Q: The target is a protein from the Terrabacteria group, predicted to contain a 3'-5' exonuclease PolB-like domain. Its sequence is: MKPILFFDIETTANPDAIALLPEPTAPANYKDADKIAQYITEKKSEQIAQAPLDADLGKVIAISLQSGIECQVEVHLTGDPETKTESDLIRWFWAAFAKADGRSCGYNIIGFDLPYLLRRSFDLGIQVQIQPQLSKFRTEPTTDLMAILYNWGPAKGLKWVCKRYGIKNPLPDLDGSQVANMDPETLRKYAGNDVSLVVELYKRMCGVYLPAINAYQPAFFNR

The starting design is a 64-residue minibinder: QEPKYLTDEEAEELIRQLQEAAKLIKELKKKKGKVSKEEYRKAIKQFDKYWRNFRAGRKAKDEQ

This is the structural model for those sequences.
């Protein structure tokens, strides 16, 4: 059985897509010119703030991968020699995903990461060899820790869950809202850290929400 | 003044500035009665300045 691919993506606003947004309009009952202008600007600001989370308005700038529990995390950014463009970065992901036979693990990857990567691939003309399994209520080949932990219901964010259950986060002051302002070295550390947290949460969930790890390597089985 | 053509790097920088300005507007909106109307209007104007620069520079690029 191929090692499961742990991963996370980081996204930012896409200038080319944002340039296509129509200008907002104020409600018809607004008459004050200053009120109309303020409303329009507030709506624009909301669109820009949400753009990284919308695959129609954002783009991928970092991907972090780890093939199985025992490997090191590998992080690439757009602009790296191996992944100069977003297309290079996403092709790198799909190659690793195919090597894993479509087995992947992350936090909210059914709700965010995998749909985001598919939408960006659609836009960029990237061929996907193995389509991810996105159906709810399945734990394989797509192992979404958020969905499993919360039984596909309302959930909490990864950082809160780690704090609640004693998984140490060495970068507690960094979060995804800061990604656009991170220098490349900070972004690498942040992106790699998120995968490390996912791996640790996965280990904690094995033997409870997921099968025990001990089938092949008992020495790696944690309490 | 005629708008400048934006390189991809310049467009990325303006979007980063727009995201920071949008974050400021959101933070000030949460504080409502604790911030002056003038402080809020200043944040609105800052966002508008970046947005105008972005739109003008993208328009110049798109016109070939």
């Amino acid at each position: 059985m191929k090692p499961i691919l742990f991963f996370d993506i980081e996204t930012t606003a896409n200038p080319d897509a944002i340039a296509l947004l129509p200008e907002p309009t104020a409600p018809a009952n607004y008459k004050d010119a200053d009120k109309i202008a303020q409303y329009i600007t507030e709506k624009k600001s909301e669109q820009i703030a949400q753009a990284p989370l919308d695959a129609d308005l954002g783009k991928v700038i970092a991907i972090s991968l780890q093939s199985g529990i025992e490997c090191q995390v590998e992080v690439h950014l757009t602009g790296d020699p191996e992944t100069k463009t977003e297309s290079d970065l996403i092709r790198w992901f799909w190659a690793a995903f195919a090597k894993a036979d479509g087995r992947s693990c992350g936090y909210n990857i059914i709700g965010f990461d995998l749909p985001y990567l598919l939408r960006r691939s659609f836009d960029l003309g990237i061929q996907v060899q193995i389509q991810p399994q996105l159906s709810k209520f399945r734990t394989e080949p797509t192992t979404d820790l958020m969905a499993i932990l919360y039984n596909w219901g309302p959930a909490k964010g990864l950082k809160w869950v780690c704090k609640r259950y004693g998984i140490k986060n060495p970068l507690p002051d960094l979060d995804g809202s800061q990604v656009a302002n991170m220098d490349p070295e900070t972004l690498r550390k942040y992106a790699g850290n998120d995968v490390s947290l996912v791996v640790e949460l996965y280990k904690r969930m094995c033997g409870v929400y997921l099968p025990a790890i001990n089938a092949y390597q008992p020495a790696f089985f944690n309490r | 003044q005629e708008p400048k053509y934006l390189t991809d790097e310049e467009a990325e920088e303006l979007i980063r500035q727009l995201q920071e300005a949008a974050k400021l507007i959101k933070e000030l909106k949460k504080k409502k009665g604790k911030v002056s109307k003038e402080e809020y209007r200043k944040a609105i104007k800052q966002f508008d300045k970046y947005w105008r620069n972005f739109r003008a520079g993208r328009k110049a690029k798109d016109e070939q």

How does it sit on the target?

A: All structures here are computed, and outcomes reflect predicted interface quality rather than measured affinity. Two binder helices make the contacts. Helix 1 runs from target P15 to target S45, with salt bridges near both ends, while helix 2 lays F47, W51 and F54 across a surface that includes target I18 and I48. Residues belong to the binder unless marked as the target's.

Q: What happens with Y40E and I44T? Y40 lies against target Q38 and hydrogen-bonds to target E42, and I44 rests on target T41.

A: Predicted affinity falls sharply, so the starting design remains the current lead. T44 still meets target T41, but E40 finds no lasting partner. Trading an aromatic ring for a negative charge near target E42 may be costly, though the two swaps are not separated.

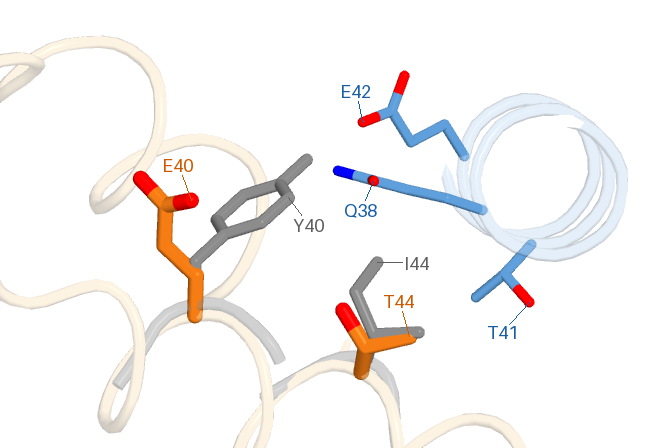
Y40E and I44T beside target Q38, T41 and E42, with old side chains gray, new ones orange and target residues blue. Throughout, dashed lines are the polar contacts of just the one model drawn; the text counts only contacts that most of the models share.

Q: And D48N with R58K? D48 hydrogen-bonds to target T41, while R58 touches target A19 and forms a salt bridge with target D16.

A: The pair is predicted to be tolerated, with no gain, and is not kept. N48 preserves the hydrogen bond, suggesting that it needs no charge. K58 stays against target A19 without the salt bridge, which therefore looks dispensable.

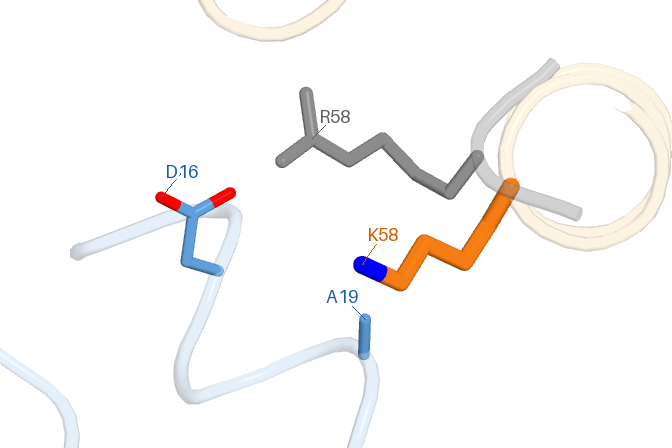
R58K beside target D16 and A19.

Q: What about Q19L and I44L? Q19 only grazes target A13, I48, P52 and their neighbors, and I44 sits on target T41.

A: Predicted affinity rises, and this variant becomes the current lead. L19 settles against target A13, I48 and P52. L44 keeps target T41 and adds target Q38, which Y40 releases. Leucine plausibly suits that nonpolar patch better than glutamine, whose amide is costly to bury, but either swap could supply the gain.

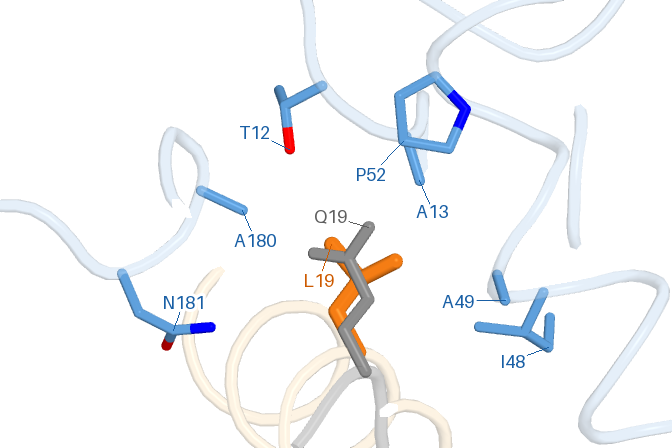
Q19L among target residues including A13, I48 and P52.

Q: How do I15Y and K23L fare? I15 nestles among target A13, P15 and I18, while K23 hardly reaches target S177 and Q178.

A: They are disfavored by the calculation and dropped. L23 gains target A49, but both Y15 and L19 lose target A13, and E20 loses its hydrogen bond to target N181. Tyrosine may be too bulky for this spot, disturbing its neighbors.

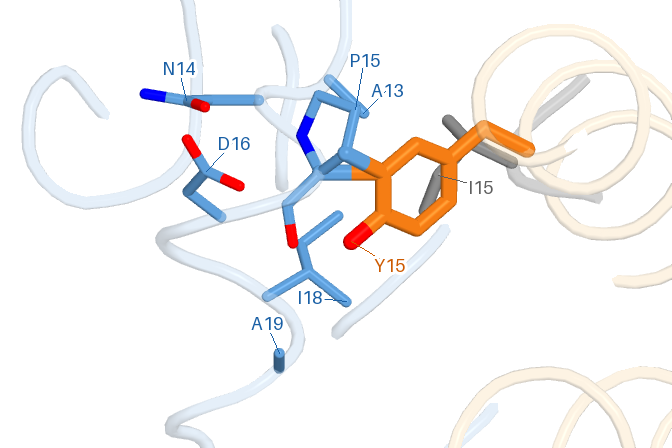
I15Y with the target stretch around A13, P15 and I18.

Q: Suppose the swaps are F47L and W51L. Both rings touch target K44 and I48. F47 also meets target S45, and W51 meets target I18 and hydrogen-bonds to target E23.

A: That is predicted to be severely damaging, and the current lead stands. The variant cannot be placed reliably, so its contacts are unknown. Two leucines probably cannot cover the surface that the broad rings do, although which ring matters more is unresolved.

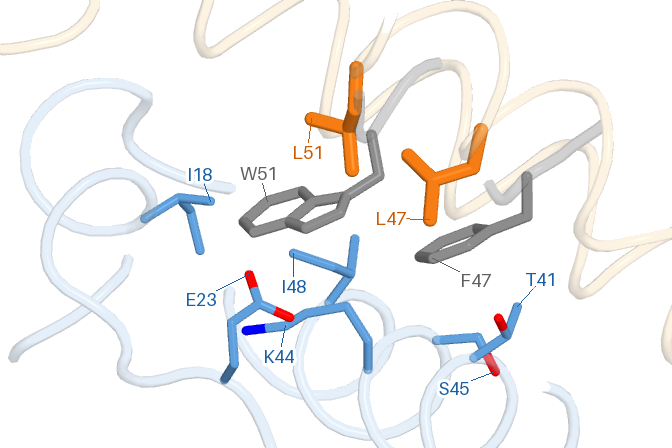
F47L and W51L laid onto the earlier design's pose, near target I18, E23, K44, S45 and I48.

Q: What of Y5P with K23F? Y5 is in a loop without steady target contact, and K23 just brushes target S177 and Q178.

A: This variant is predicted to be advantageous and takes over as the current lead, carrying Q19L and I44L along. F23 spans target A49 and S177, A22 gains target I48, and L44 gains target E42, although E20 loses its hydrogen bond. P5 stays off the interface. A ring linking two target segments is a plausible explanation, but an indirect effect of the proline cannot be excluded.

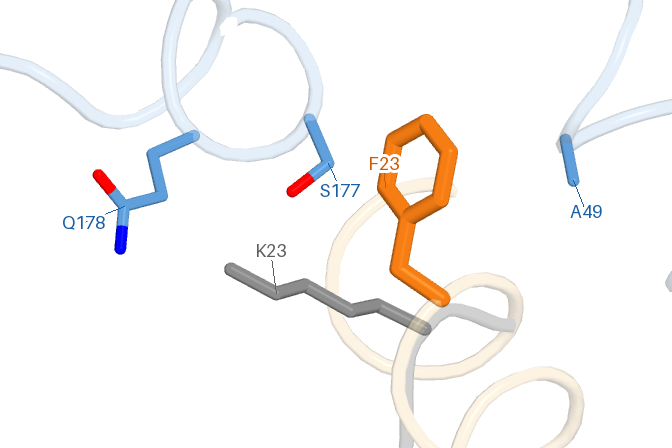
K23F beside target A49, S177 and Q178.

Q: And I15V with E20I? I15 still contacts target A13, P15 and I18, while E20 now only skims target N181.

A: Predicted affinity is essentially unchanged, and neither swap is kept. V15 holds the same partners, so a smaller branched side chain seems sufficient. I20 lies against target A180 and N181, but R16 loses a backbone hydrogen bond with target N181 and W51 loses target I18. Gains and losses may cancel.

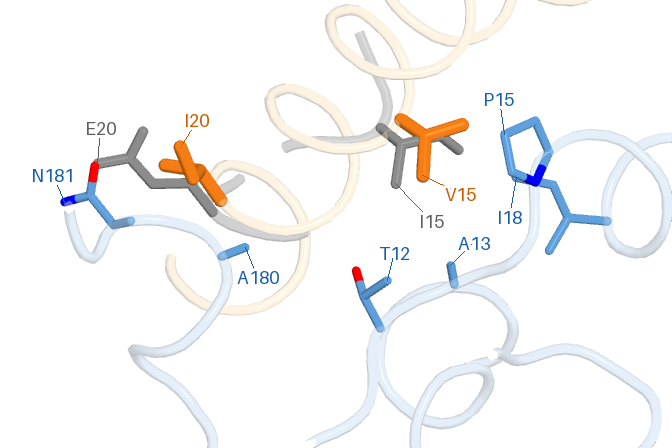
I15V and E20I with target A13, P15, I18, A180 and N181.

Q: What do A22L and I25Q do? A22 sits against target S45, I48 and A49, and I25 is at the fringe of target S45.

A: The calculation strongly disfavors them, leaving the current lead in place. No trustworthy arrangement of the complex emerges. Alanine already lies close to the target helix, so leucine may not fit, though I25Q could contribute too.

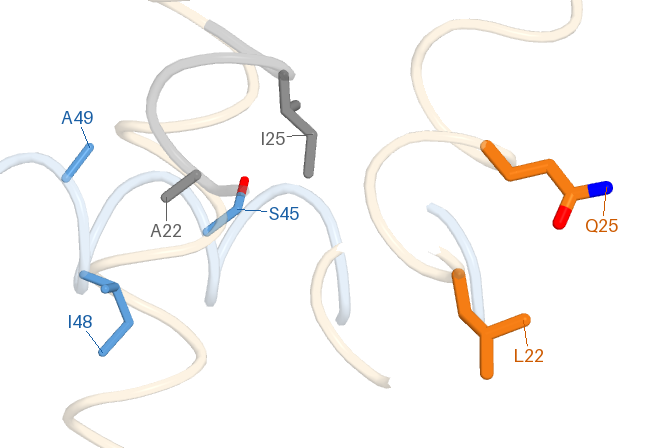
A22L and I25Q laid onto the earlier design's pose, by target S45, I48 and A49.

Q: How about E20I with W51E? E20 has only glancing contact with target N181, while W51 covers target I18 and K44.

A: Predicted affinity falls steeply, and the variant is discarded. The binder shifts, E51 holds no steady contact, I20 scarcely reaches target A180, and A11 loses target P15. Since E20I is tolerated alongside I15V, the likelier cause is replacing a large ring with a charge beside nonpolar target I18.

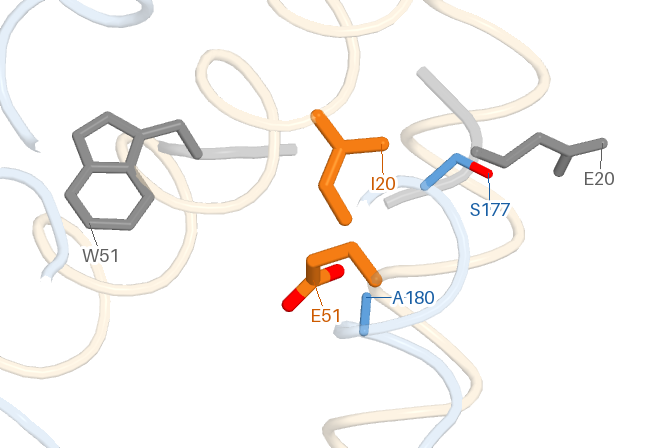
W51E and E20I, with the old binder laid onto the new pose and target S177 and A180 drawn.

Q: What follows from E12P and I15S? E12 touches target P15 and forms a salt bridge with target K59, and I15 contacts target A13, P15 and I18.

A: The pair is predicted to be damaging and is left behind. P12 loses both partners, and S15 retains only target P15. Proline can disrupt a helix, and serine is small and polar for this greasy patch, so either could be responsible.

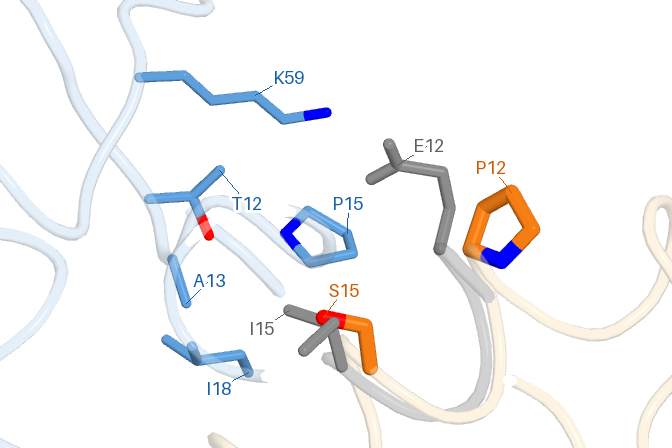
E12P and I15S near target A13, P15, I18 and K59.

Q: And E12N with Y40N? E12 meets target P15 and K59, while Y40 leans on target E42 and hydrogen-bonds to it.

A: There is a large fall in predicted affinity, so the current lead stays. N12 hydrogen-bonds to target K59 in place of the salt bridge, N40 hardly reaches the target, and A22 and F23 lose some packing. Both variants that replace Y40 fare badly, suggesting that its length and ring matter, but each includes another swap.

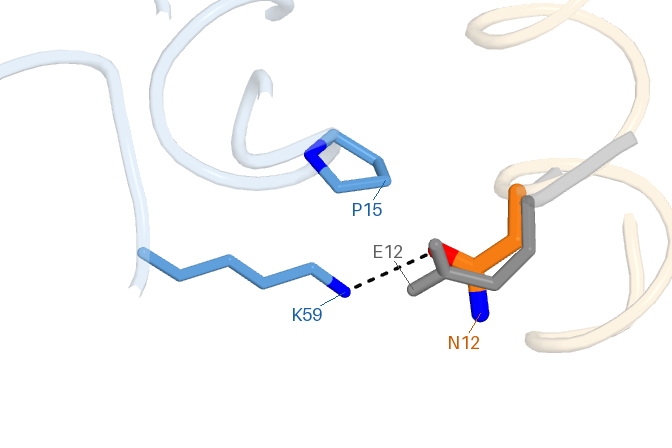
E12N beside target P15 and K59.

Q: What about E20H and K29E? E20 grazes target N181, and K29 forms a salt bridge with target E46.

A: The calculation is indifferent to them, and they are not adopted. H20 remains marginal, while E29 puts a negative charge near target E42 and E46. The contacts do not explain why that apparent repulsion is tolerated.

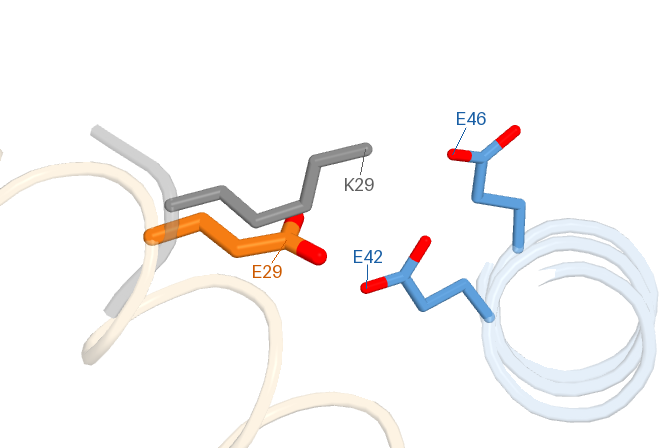
K29E beside target E42 and E46.

Q: How does E20I do with K45R? E20 is only just within reach of target N181, and K45 has no regular target partner.

A: Predicted affinity holds level, so nothing is carried forward. R45 also lacks a partner. I20 again meets target A180 and N181, and L19 gains target A180, while R16 loses its backbone hydrogen bond. It looks like another even trade.

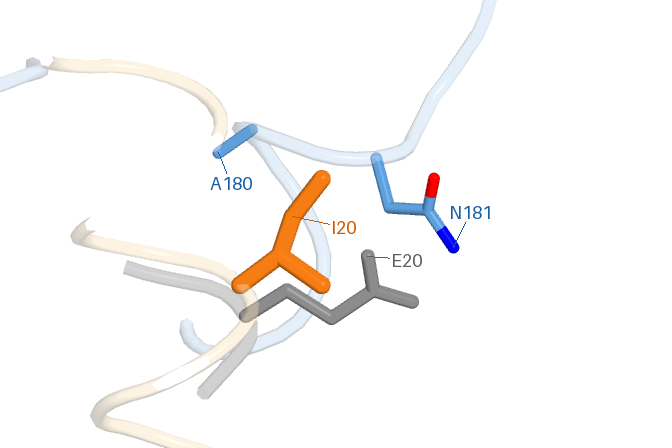
E20I beside target A180 and N181.

Q: And I15M with F54L? Both old residues touch target P15 and I18, with I15 also on target A13 and F54 on target A19.

A: These swaps are predicted to be tolerated, without displacing the current lead. M15 keeps its partners and extends to target I48, whereas L54 gives up target A19. Nonpolar character may matter more here than exact shape, though one swap could be compensating for the other.

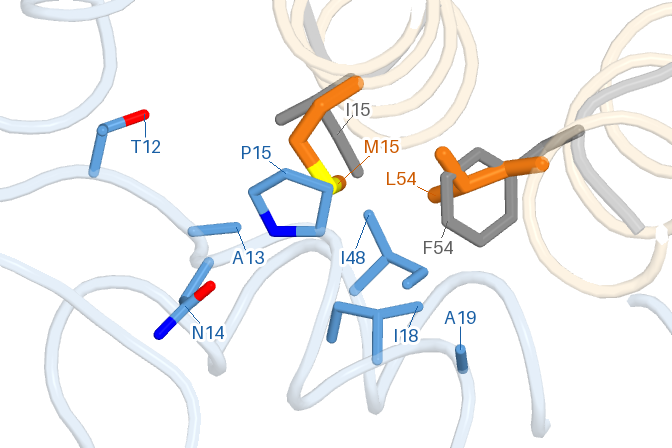
I15M and F54L among target A13, P15, I18, A19 and I48.

Q: What happens with E20I and F23A? E20 brushes target N181, and F23 lies across target A49 and S177.

A: This variant is heavily disfavored by the calculation and is not kept. It has no dependable placement on the target. E20I is tolerated in two other pairings, which points toward F23A. Still, earlier designs dock with K23 making little contact, so losing the ring's contacts is an incomplete explanation.

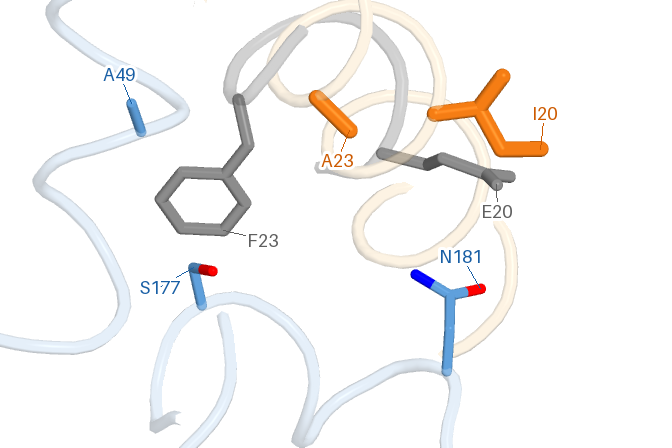
F23A and E20I laid onto the earlier design's pose, near target A49, S177 and N181.

Q: Which design comes out best overall?

A: The one carrying Y5P, Q19L, K23F and I44L. It is strongly favored over the start by the calculation, and its interface is predicted with confidence. Its sequence is: QEPKPLTDEEAEELIRQLLEAAFLIKELKKKKGKVSKEEYRKALKQFDKYWRNFRAGRKAKDEQ

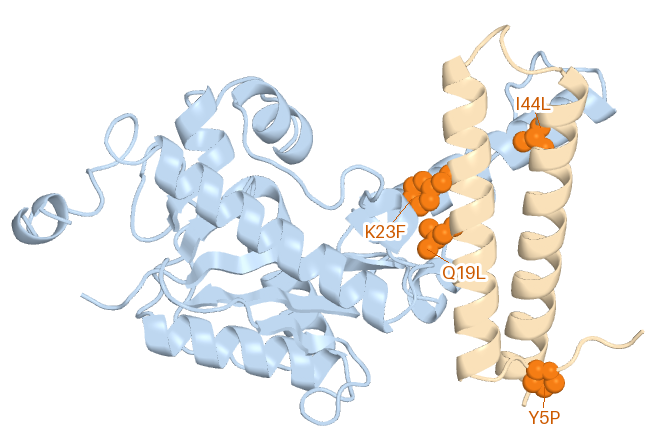
The whole final complex, with the target pale blue, the binder pale orange and side chains that differ from the start as orange spheres.

Q: So what does this target want from a binder?

A: The predictions favor a broad nonpolar face across both helices, although paired swaps leave individual contributions uncertain. On helix 1, that means isoleucine, valine or methionine at 15 against target A13, P15 and I18, and leucine at 19 against target A13, I48 and P52. It also means a small residue at 22 and phenylalanine at 23, reaching target A49 and S177.

On helix 2, they favor aromatic rings at 47 and 51 over target I18, K44 and I48, with nonpolar side chains at 44 and 54. The polar pairings to preserve are Y40 with target E42 and E12 with target K59, while positions 20, 29, 45, 48 and 58 appear more forgiving.

The predictions argue against tyrosine or serine at 15, extra bulk at 22, proline at 12, and replacing the rings at 23, 40, 47 and 51 with smaller or acidic side chains.